Minibinder design against a ClpX-type ZB domain-containing protein

The starting design is a helical minibinder of 69 residues that rests its third and fourth helices on a ClpX-type ZB domain-containing protein.

Target sequence: MKTNNEEGCGLCNATWGEYHRDIEGEDMFFCCNICADIFQNMVEEVKKRTGWNTIDRVELHGNYSSGRECTAYSGSNQFKYYFRTYGDGRMMKFEER

Starting sequence: LDPELRKILRIYESGNLKAAIKLMLRWLEENPPFFAEIFQKHIKKAAEKGDRKKMEKIILHFIGMFMDN

The two are predicted to dock like this:
């Protein structure tokens, strides 16, 4: 899956680290397993709410403290949302926009 | 922003990178989602190469993860 974090970690855009995970059939770079887990949980929530079989791209803006304003794309469809996790990575808030 | 993170940032800005790293590691040990081991791993790798610019990039990135804008 593609993101607007083109040079770094799929979630936080850090350019350091060595972690990789398969997400939506694509090998994605993350700075660490924590960011990868959170990203994967977000993807699963989007799929659950939209009923989409695949997600092609997500644009993310924000951080751990403020939460993230996002747009997910599947073909010509888009889904705008906000999400924020608890300190342990569980979904605290997920709101369609 | 957590008041301790503001303090760590001020210590970094004063030029004391070593103290800022030490305090940042302690903060990460005590605060979810507990990035301490990941932070320490990458700080050590940069320090072994003498790459101060990378060390600065790392600490500022971790502080930024928790700053409200």
């Amino acid at each position: 899956m593609k993101t607007n974090n083109e040079e770094g970690c799929g979630l936080c855009n850090a350019t350091w680290g060595e972690y990789h995970r398969d997400i939506e059939g694509e090998d994605m770079f993350f700075c660490c397993n924590i960011c990868a887990d959170i990203f994967q949980n977000m993807v699963e929530e989007v799929k659950k709410r939209t009923g989409w079989n695949t997600i092609d791209r997500v644009e993310l803006h924000g951080n751990y403290s403020s939460g993230r304003e996002c747009t997910a794309y599947s073909g010509s469809n888009q889904f705008k949302y906000y999400f924020r996790t608890y300190g342990d990575g569980r979904m605290m808030k997920f709101e369609e926009r | 922003l957590d008041p301790e993170l503001r303090k760590i940032l001020r210590i970094y800005e004063s030029g004391n990178l070593k103290a800022a790293i030490k305090l940042m590691l302690r903060w990460l040990e005590e605060n979810p989602p507990f990035f301490a081991e990941i932070f320490q791993k990458h700080i050590k790798k940069a320090a072994e190469k003498g790459d101060r610019k990378k060390m600065e990039k790392i600490i500022l990135h971790f502080i930024g993860m928790f700053m409200d804008n």

Binder I38, H42, I58, H61 and F62 surround target W16, while binder F35, M65 and F66 lie against target Y64. Binder K45 forms a salt bridge with target E18, and the binder's tail hydrogen-bonds to target N63 and S65. Nothing here is measured in a lab: both structures and outcomes are computed. Each variant is made from, and compared with, the running best.

Variant 1. H61N leaves predicted binding about level, so the start stays the running best. On helix 4, the histidine touches target C12, A14 and W16. Asparagine is smaller and still polar, but the variant's placement is too uncertain to assign it contacts.

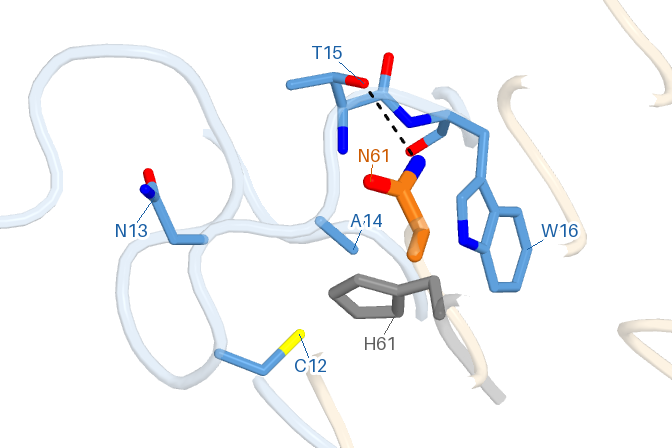
Binder H61N near target C12, A14 and W16, with the old side chain gray, the new one orange and target residues blue. The close-ups each come from a single predicted structure, whose polar contacts are dashed; a bond that most other predictions lack is treated as absent in the text.

Variant 2. G64R+M65E is a predicted gain and becomes the running best. Both sit on helix 4. Binder R64 adds a backbone hydrogen bond to target N63, which glycine only grazes. Binder E65 gives up methionine's contact with target C12, but adds hydrogen bonds to the backbone of target Y64 and S65 and a salt bridge to target R68. Acid plausibly suits this polar loop, though neither substitution is tested alone.

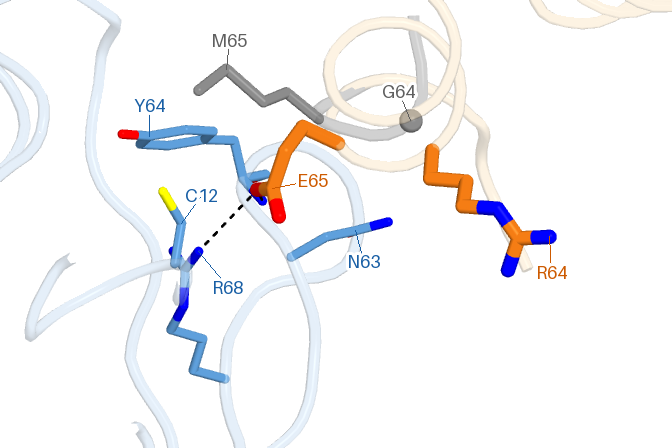
Binder G64R+M65E beside target N63, Y64 and R68.

Variant 3. F34L+M55E+E65M+M67S is a far poorer predicted binder and is dropped. No reliable pose emerges. Restoring methionine removes the charge that pairs with target R68, and leucine replaces a helix 3 ring lying on target I34. Either could contribute.

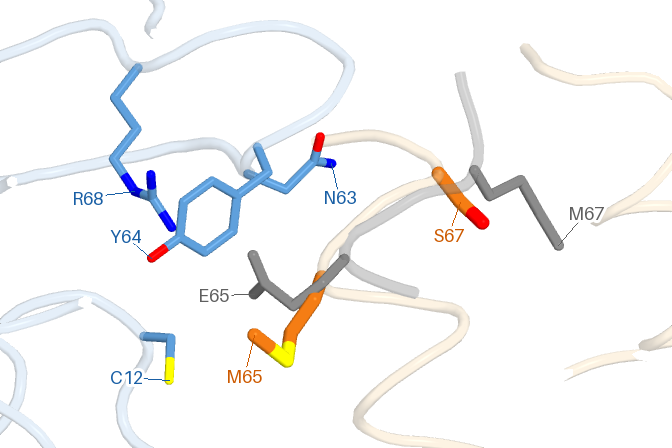
Binder E65M+M67S beside target N63, Y64 and R68.

Variant 4. I38V+K45F+I58Y+F66N gives a large predicted loss, leaving variant 2 in place. The old side chains meet target C32 and I34, E18, W16 and Y64, respectively. The new arrangement is uncertain, but phenylalanine cannot keep the salt bridge, and asparagine offers target Y64 little nonpolar surface.

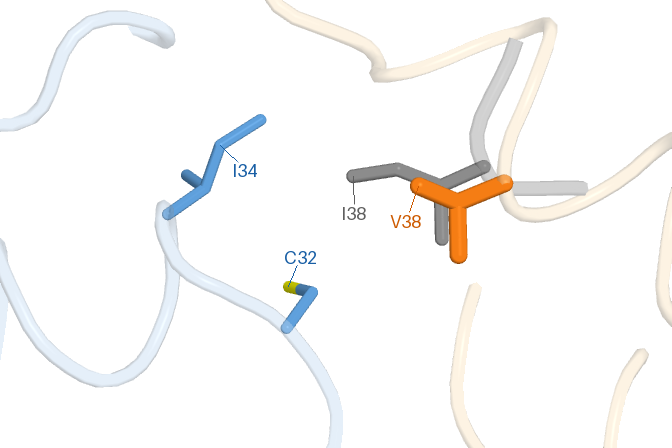
Binder I38V near target C32 and I34, with the variant laid onto the earlier design's pose.

Variant 5. F34H+H61V+E65Y+N69Q is predicted to be very harmful and is not kept. It again removes the acid facing target R68, and also alters residues touching target I34, W16 and S66. With no dependable pose, the blame cannot be divided.

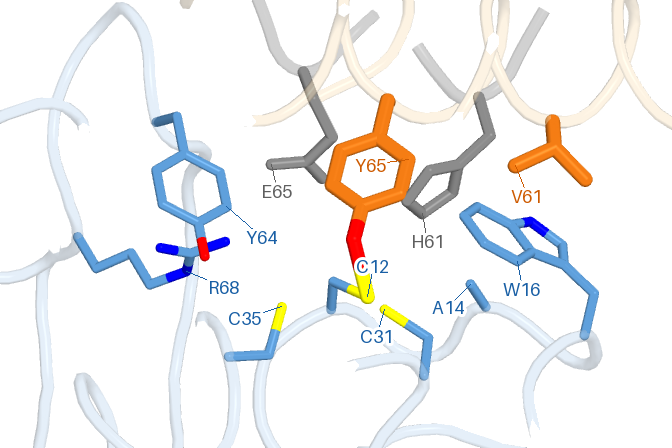
Binder H61V+E65Y near target A14, W16, Y64 and R68.

Variant 6. K54R is predicted to be harmless but brings no gain, so it is set aside. The helix 4 lysine only brushes target W16, and arginine finds no lasting partner, which fits the neutral result.

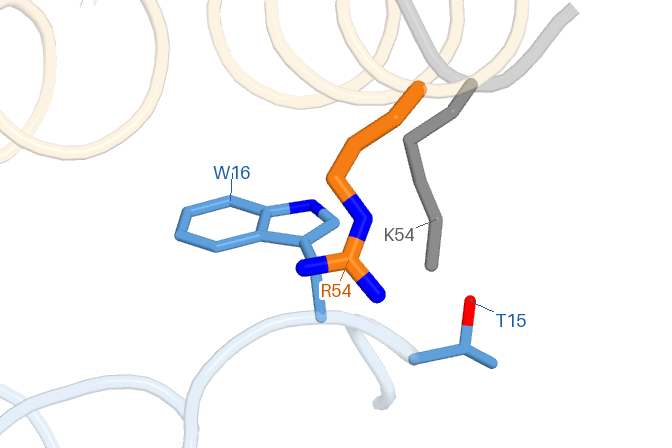
Binder K54R near target T15 and W16.

Variant 7. With H42R+I58M+F66N, the predicted loss is large and the running best stands. Binder H42 and I58, which press on target W16, become more flexible side chains, and the ring against target Y64 goes. Looser packing is plausible, but the pose is unresolved.

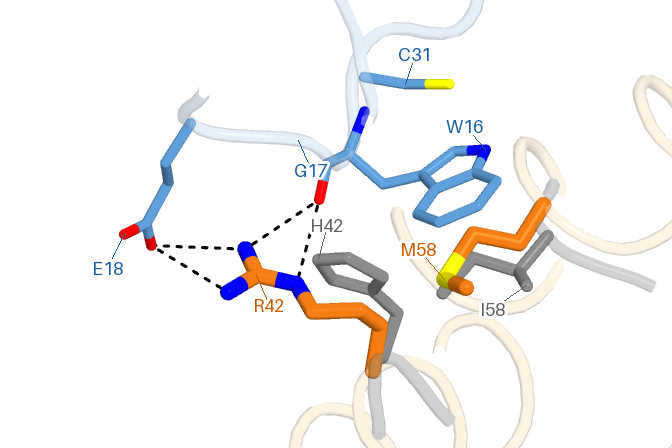
Binder H42R+I58M near target W16, G17 and E18.

Variant 8. F34N+F35L+K54T+R64L is a poorer predicted binder and is discarded. Helix 3 loses two rings that cover target I34, one of which also reaches target Y64. Smaller side chains may leave this patch exposed, although the variant cannot be placed with confidence.

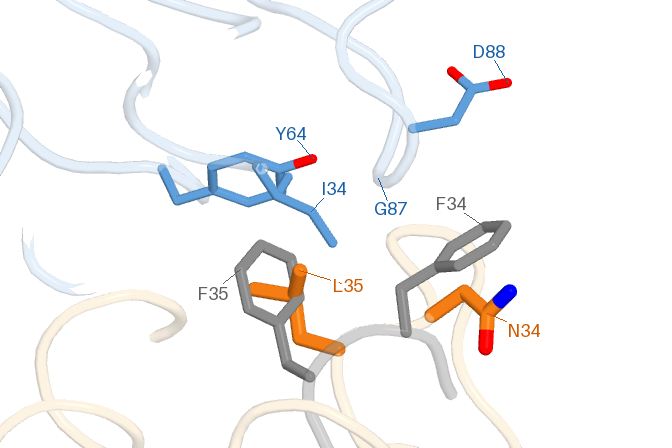
Binder F34N+F35L near target I34, Y64, G87 and D88.

Variant 9. F35L+I58V+M67Y+D68Q brings a large predicted loss and is also left behind. It shrinks side chains touching target I34, Y64 and W16, and changes the tail beside target N63. No firm pose shows which change matters.

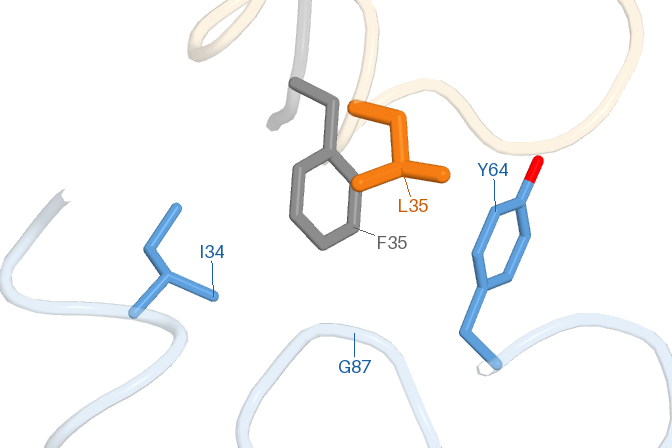
Binder F35L near target I34, Y64 and G87.

Variant 10. K45R+F62L+E65D is predicted to be very harmful, so variant 2 remains the running best. Charges are preserved, but aspartate may be too short to reach target R68, and leucine replaces a ring on target W16. The uncertain pose leaves both explanations open.

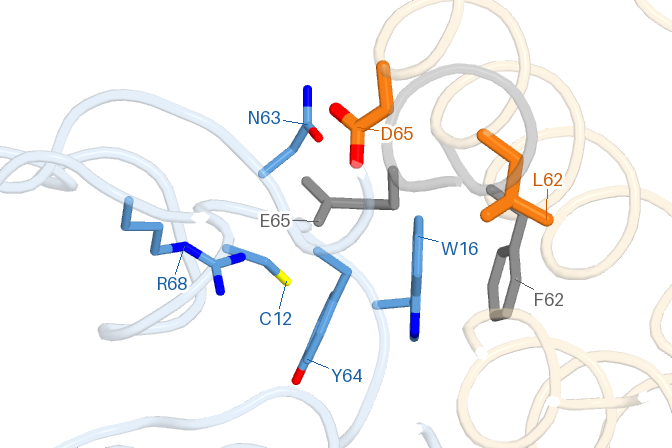
Binder F62L+E65D near target W16, Y64 and R68.

Variant 11. F35V is a predicted loss and is not carried forward. The phenylalanine spans target I34 and Y64. The new contacts are unclear, but this lone substitution suggests that valine is too small to bridge them.

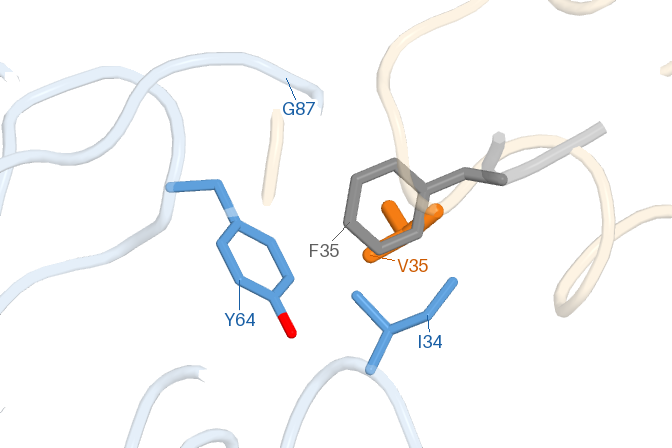
Binder F35V near target I34, Y64 and G87.

Variant 12. K54R+H61N+D68P gives a large predicted gain and becomes the running best. Binder R54 now forms a salt bridge with target E18. Binder N61 leaves target C12, keeps touching target A14 and W16, and adds a hydrogen bond to that tryptophan. Binder F39 and K57 also meet it as F62 withdraws, and binder E65 reaches target C12. Like the aspartate, binder P68 only skims the target, though it may stiffen the tail. K54R and H61N are each neutral alone, so the gain seems to need the proline or some combination of the three.

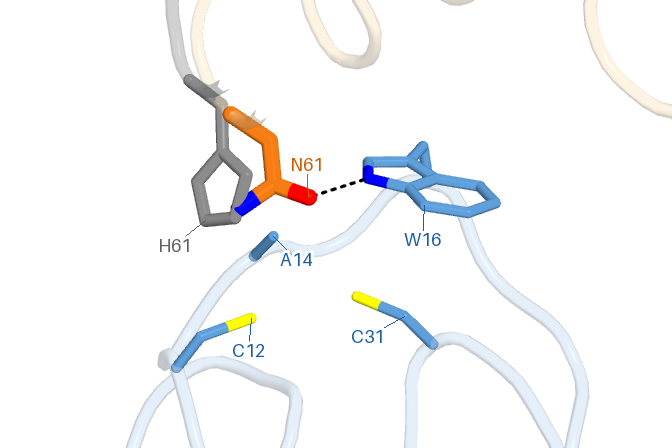
Binder H61N near target C12, A14 and W16.

Variant 13. I38E+H42F+R54L+N61L is a much poorer predicted binder and is dropped. It puts a charge against nonpolar target C32 and I34, and removes the side chains that bond to target E18 and W16. These are plausible costs, though no trustworthy pose confirms them.

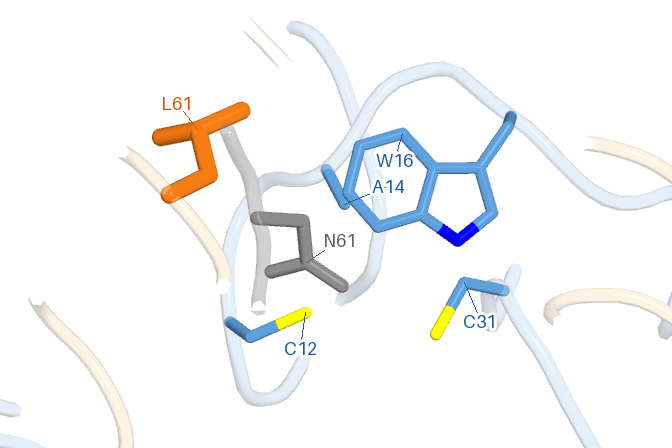
Binder N61L near target C12, A14 and W16.

Variant 14. F66Y+P68V+N69S produces a large predicted loss, so variant 12 stands. Binder Y66 still lies on target Y64, but the backbone hydrogen bonds from binder positions 66 and 69 to target S65 and S66 disappear. More distant contacts with target T15, W16 and E18 go too, suggesting that this end of the binder helps seat the whole interface.

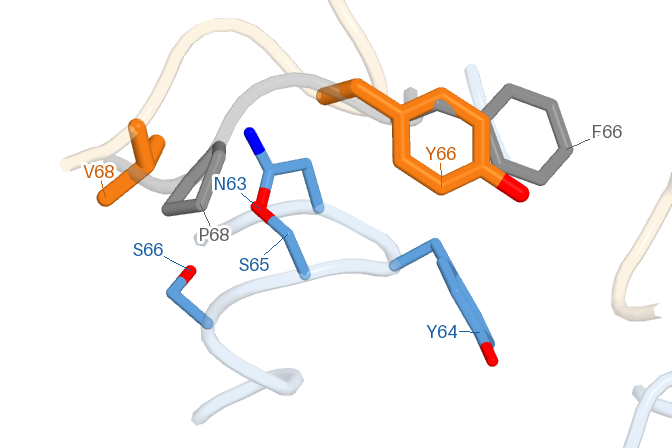
Binder F66Y+P68V beside target N63, Y64, S65 and S66.

Variant 15. L1M+E29R+I38V+M67S is predicted to be helpful and becomes the running best. Binder positions 1 and 29 have no stable contact before or after. Binder V38 keeps isoleucine's packing on target C32 and I34, and binder S67 keeps the backbone hydrogen bond to target N63. The contacts do not explain the gain, but I38V and M67S, both present in earlier losses, are tolerated here.

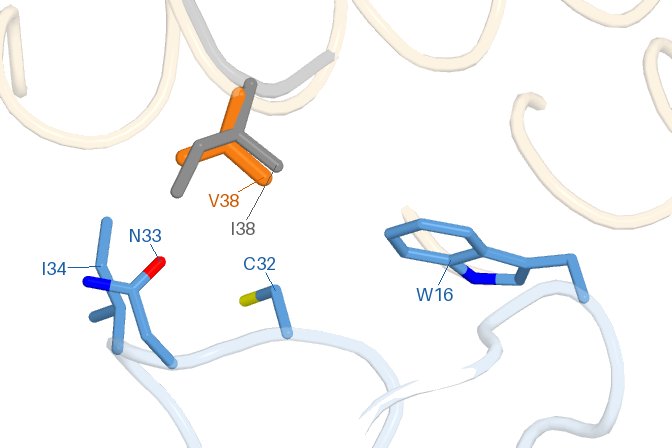
Binder I38V near target W16, C32 and I34.

Variant 16. F34K+K57E+N61H comes out as a predicted loss and is not kept. Binder K34 holds on to target D88 but loses the ring's contact with target G87. Binder E57 lacks lysine's hydrogen bond to target T15 and its packing on target W16. Histidine regains target C12 but loses the hydrogen bond to target W16, and binder R54 loses its bond to that residue's backbone. A thinner polar network probably contributes.

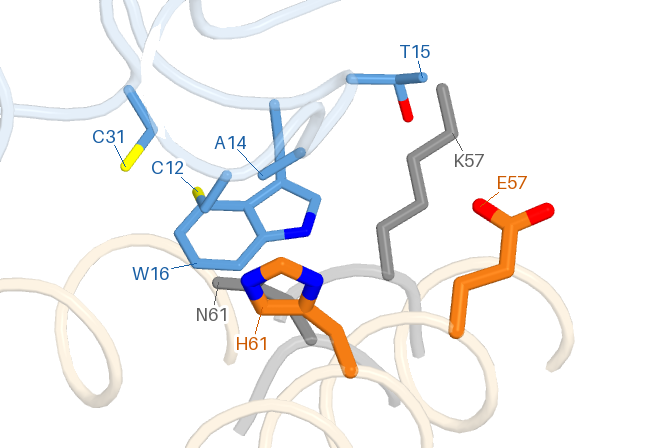
Binder K57E+N61H near target C12, A14, T15 and W16.

Variant 17. P32E is a predicted gain and is kept. In the loop before helix 3, proline hardly reaches target Y64, whereas glutamate both lies against it and hydrogen-bonds to it. The longer, polar side chain likely suits the tyrosine's ring and hydroxyl.

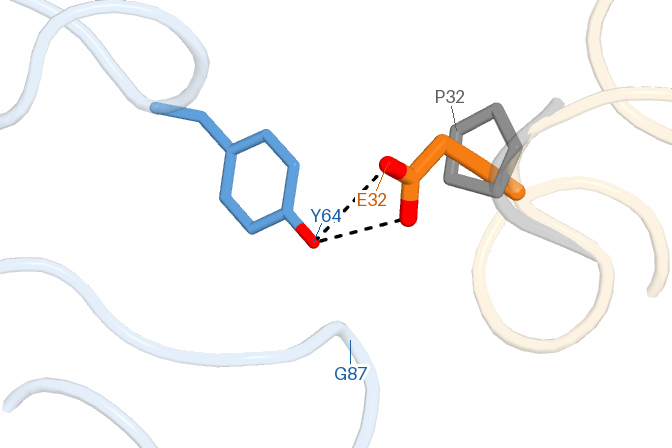
Binder P32E near target Y64 and G87.

Variant 17 is the overall best, a far better predicted binder than the start, with a confidently modelled interface. It carries L1M+E29R+P32E+I38V+K54R+H61N+G64R+M65E+M67S+D68P.

Final sequence: MDPELRKILRIYESGNLKAAIKLMLRWLRENEPFFAEVFQKHIKKAAEKGDRKRMEKIILNFIREFSPN

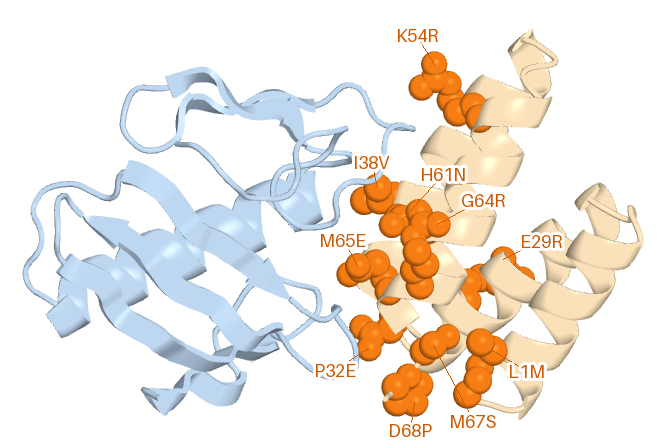
The final complex, with the target pale blue, the binder pale orange and side chains that differ from the start as orange spheres.

The predictions favor a binder that surrounds target W16 and Y64 with both packing and hydrogen bonds. Around target W16, binder F39, H42 and I58 supply packing, while the long, basic R54 and K57 and the small amide N61 bond to target T15, W16 and E18. Around target Y64, the preferred arrangement has aromatic rings at binder 35 and 66, glutamate at binder 32, and another glutamate at binder 65 reaching target R68. A branched nonpolar residue at binder 38 covers target C32 and I34, and the binder's C-terminal backbone bonds along target N63 to S66.

The clearest thing to avoid is shrinking binder F35 to valine, the only loss traced to a single substitution. Evidence from combined changes also argues against replacing binder F34, E65 or F66, or stripping the polar side chains from binder 54, 57 and 61.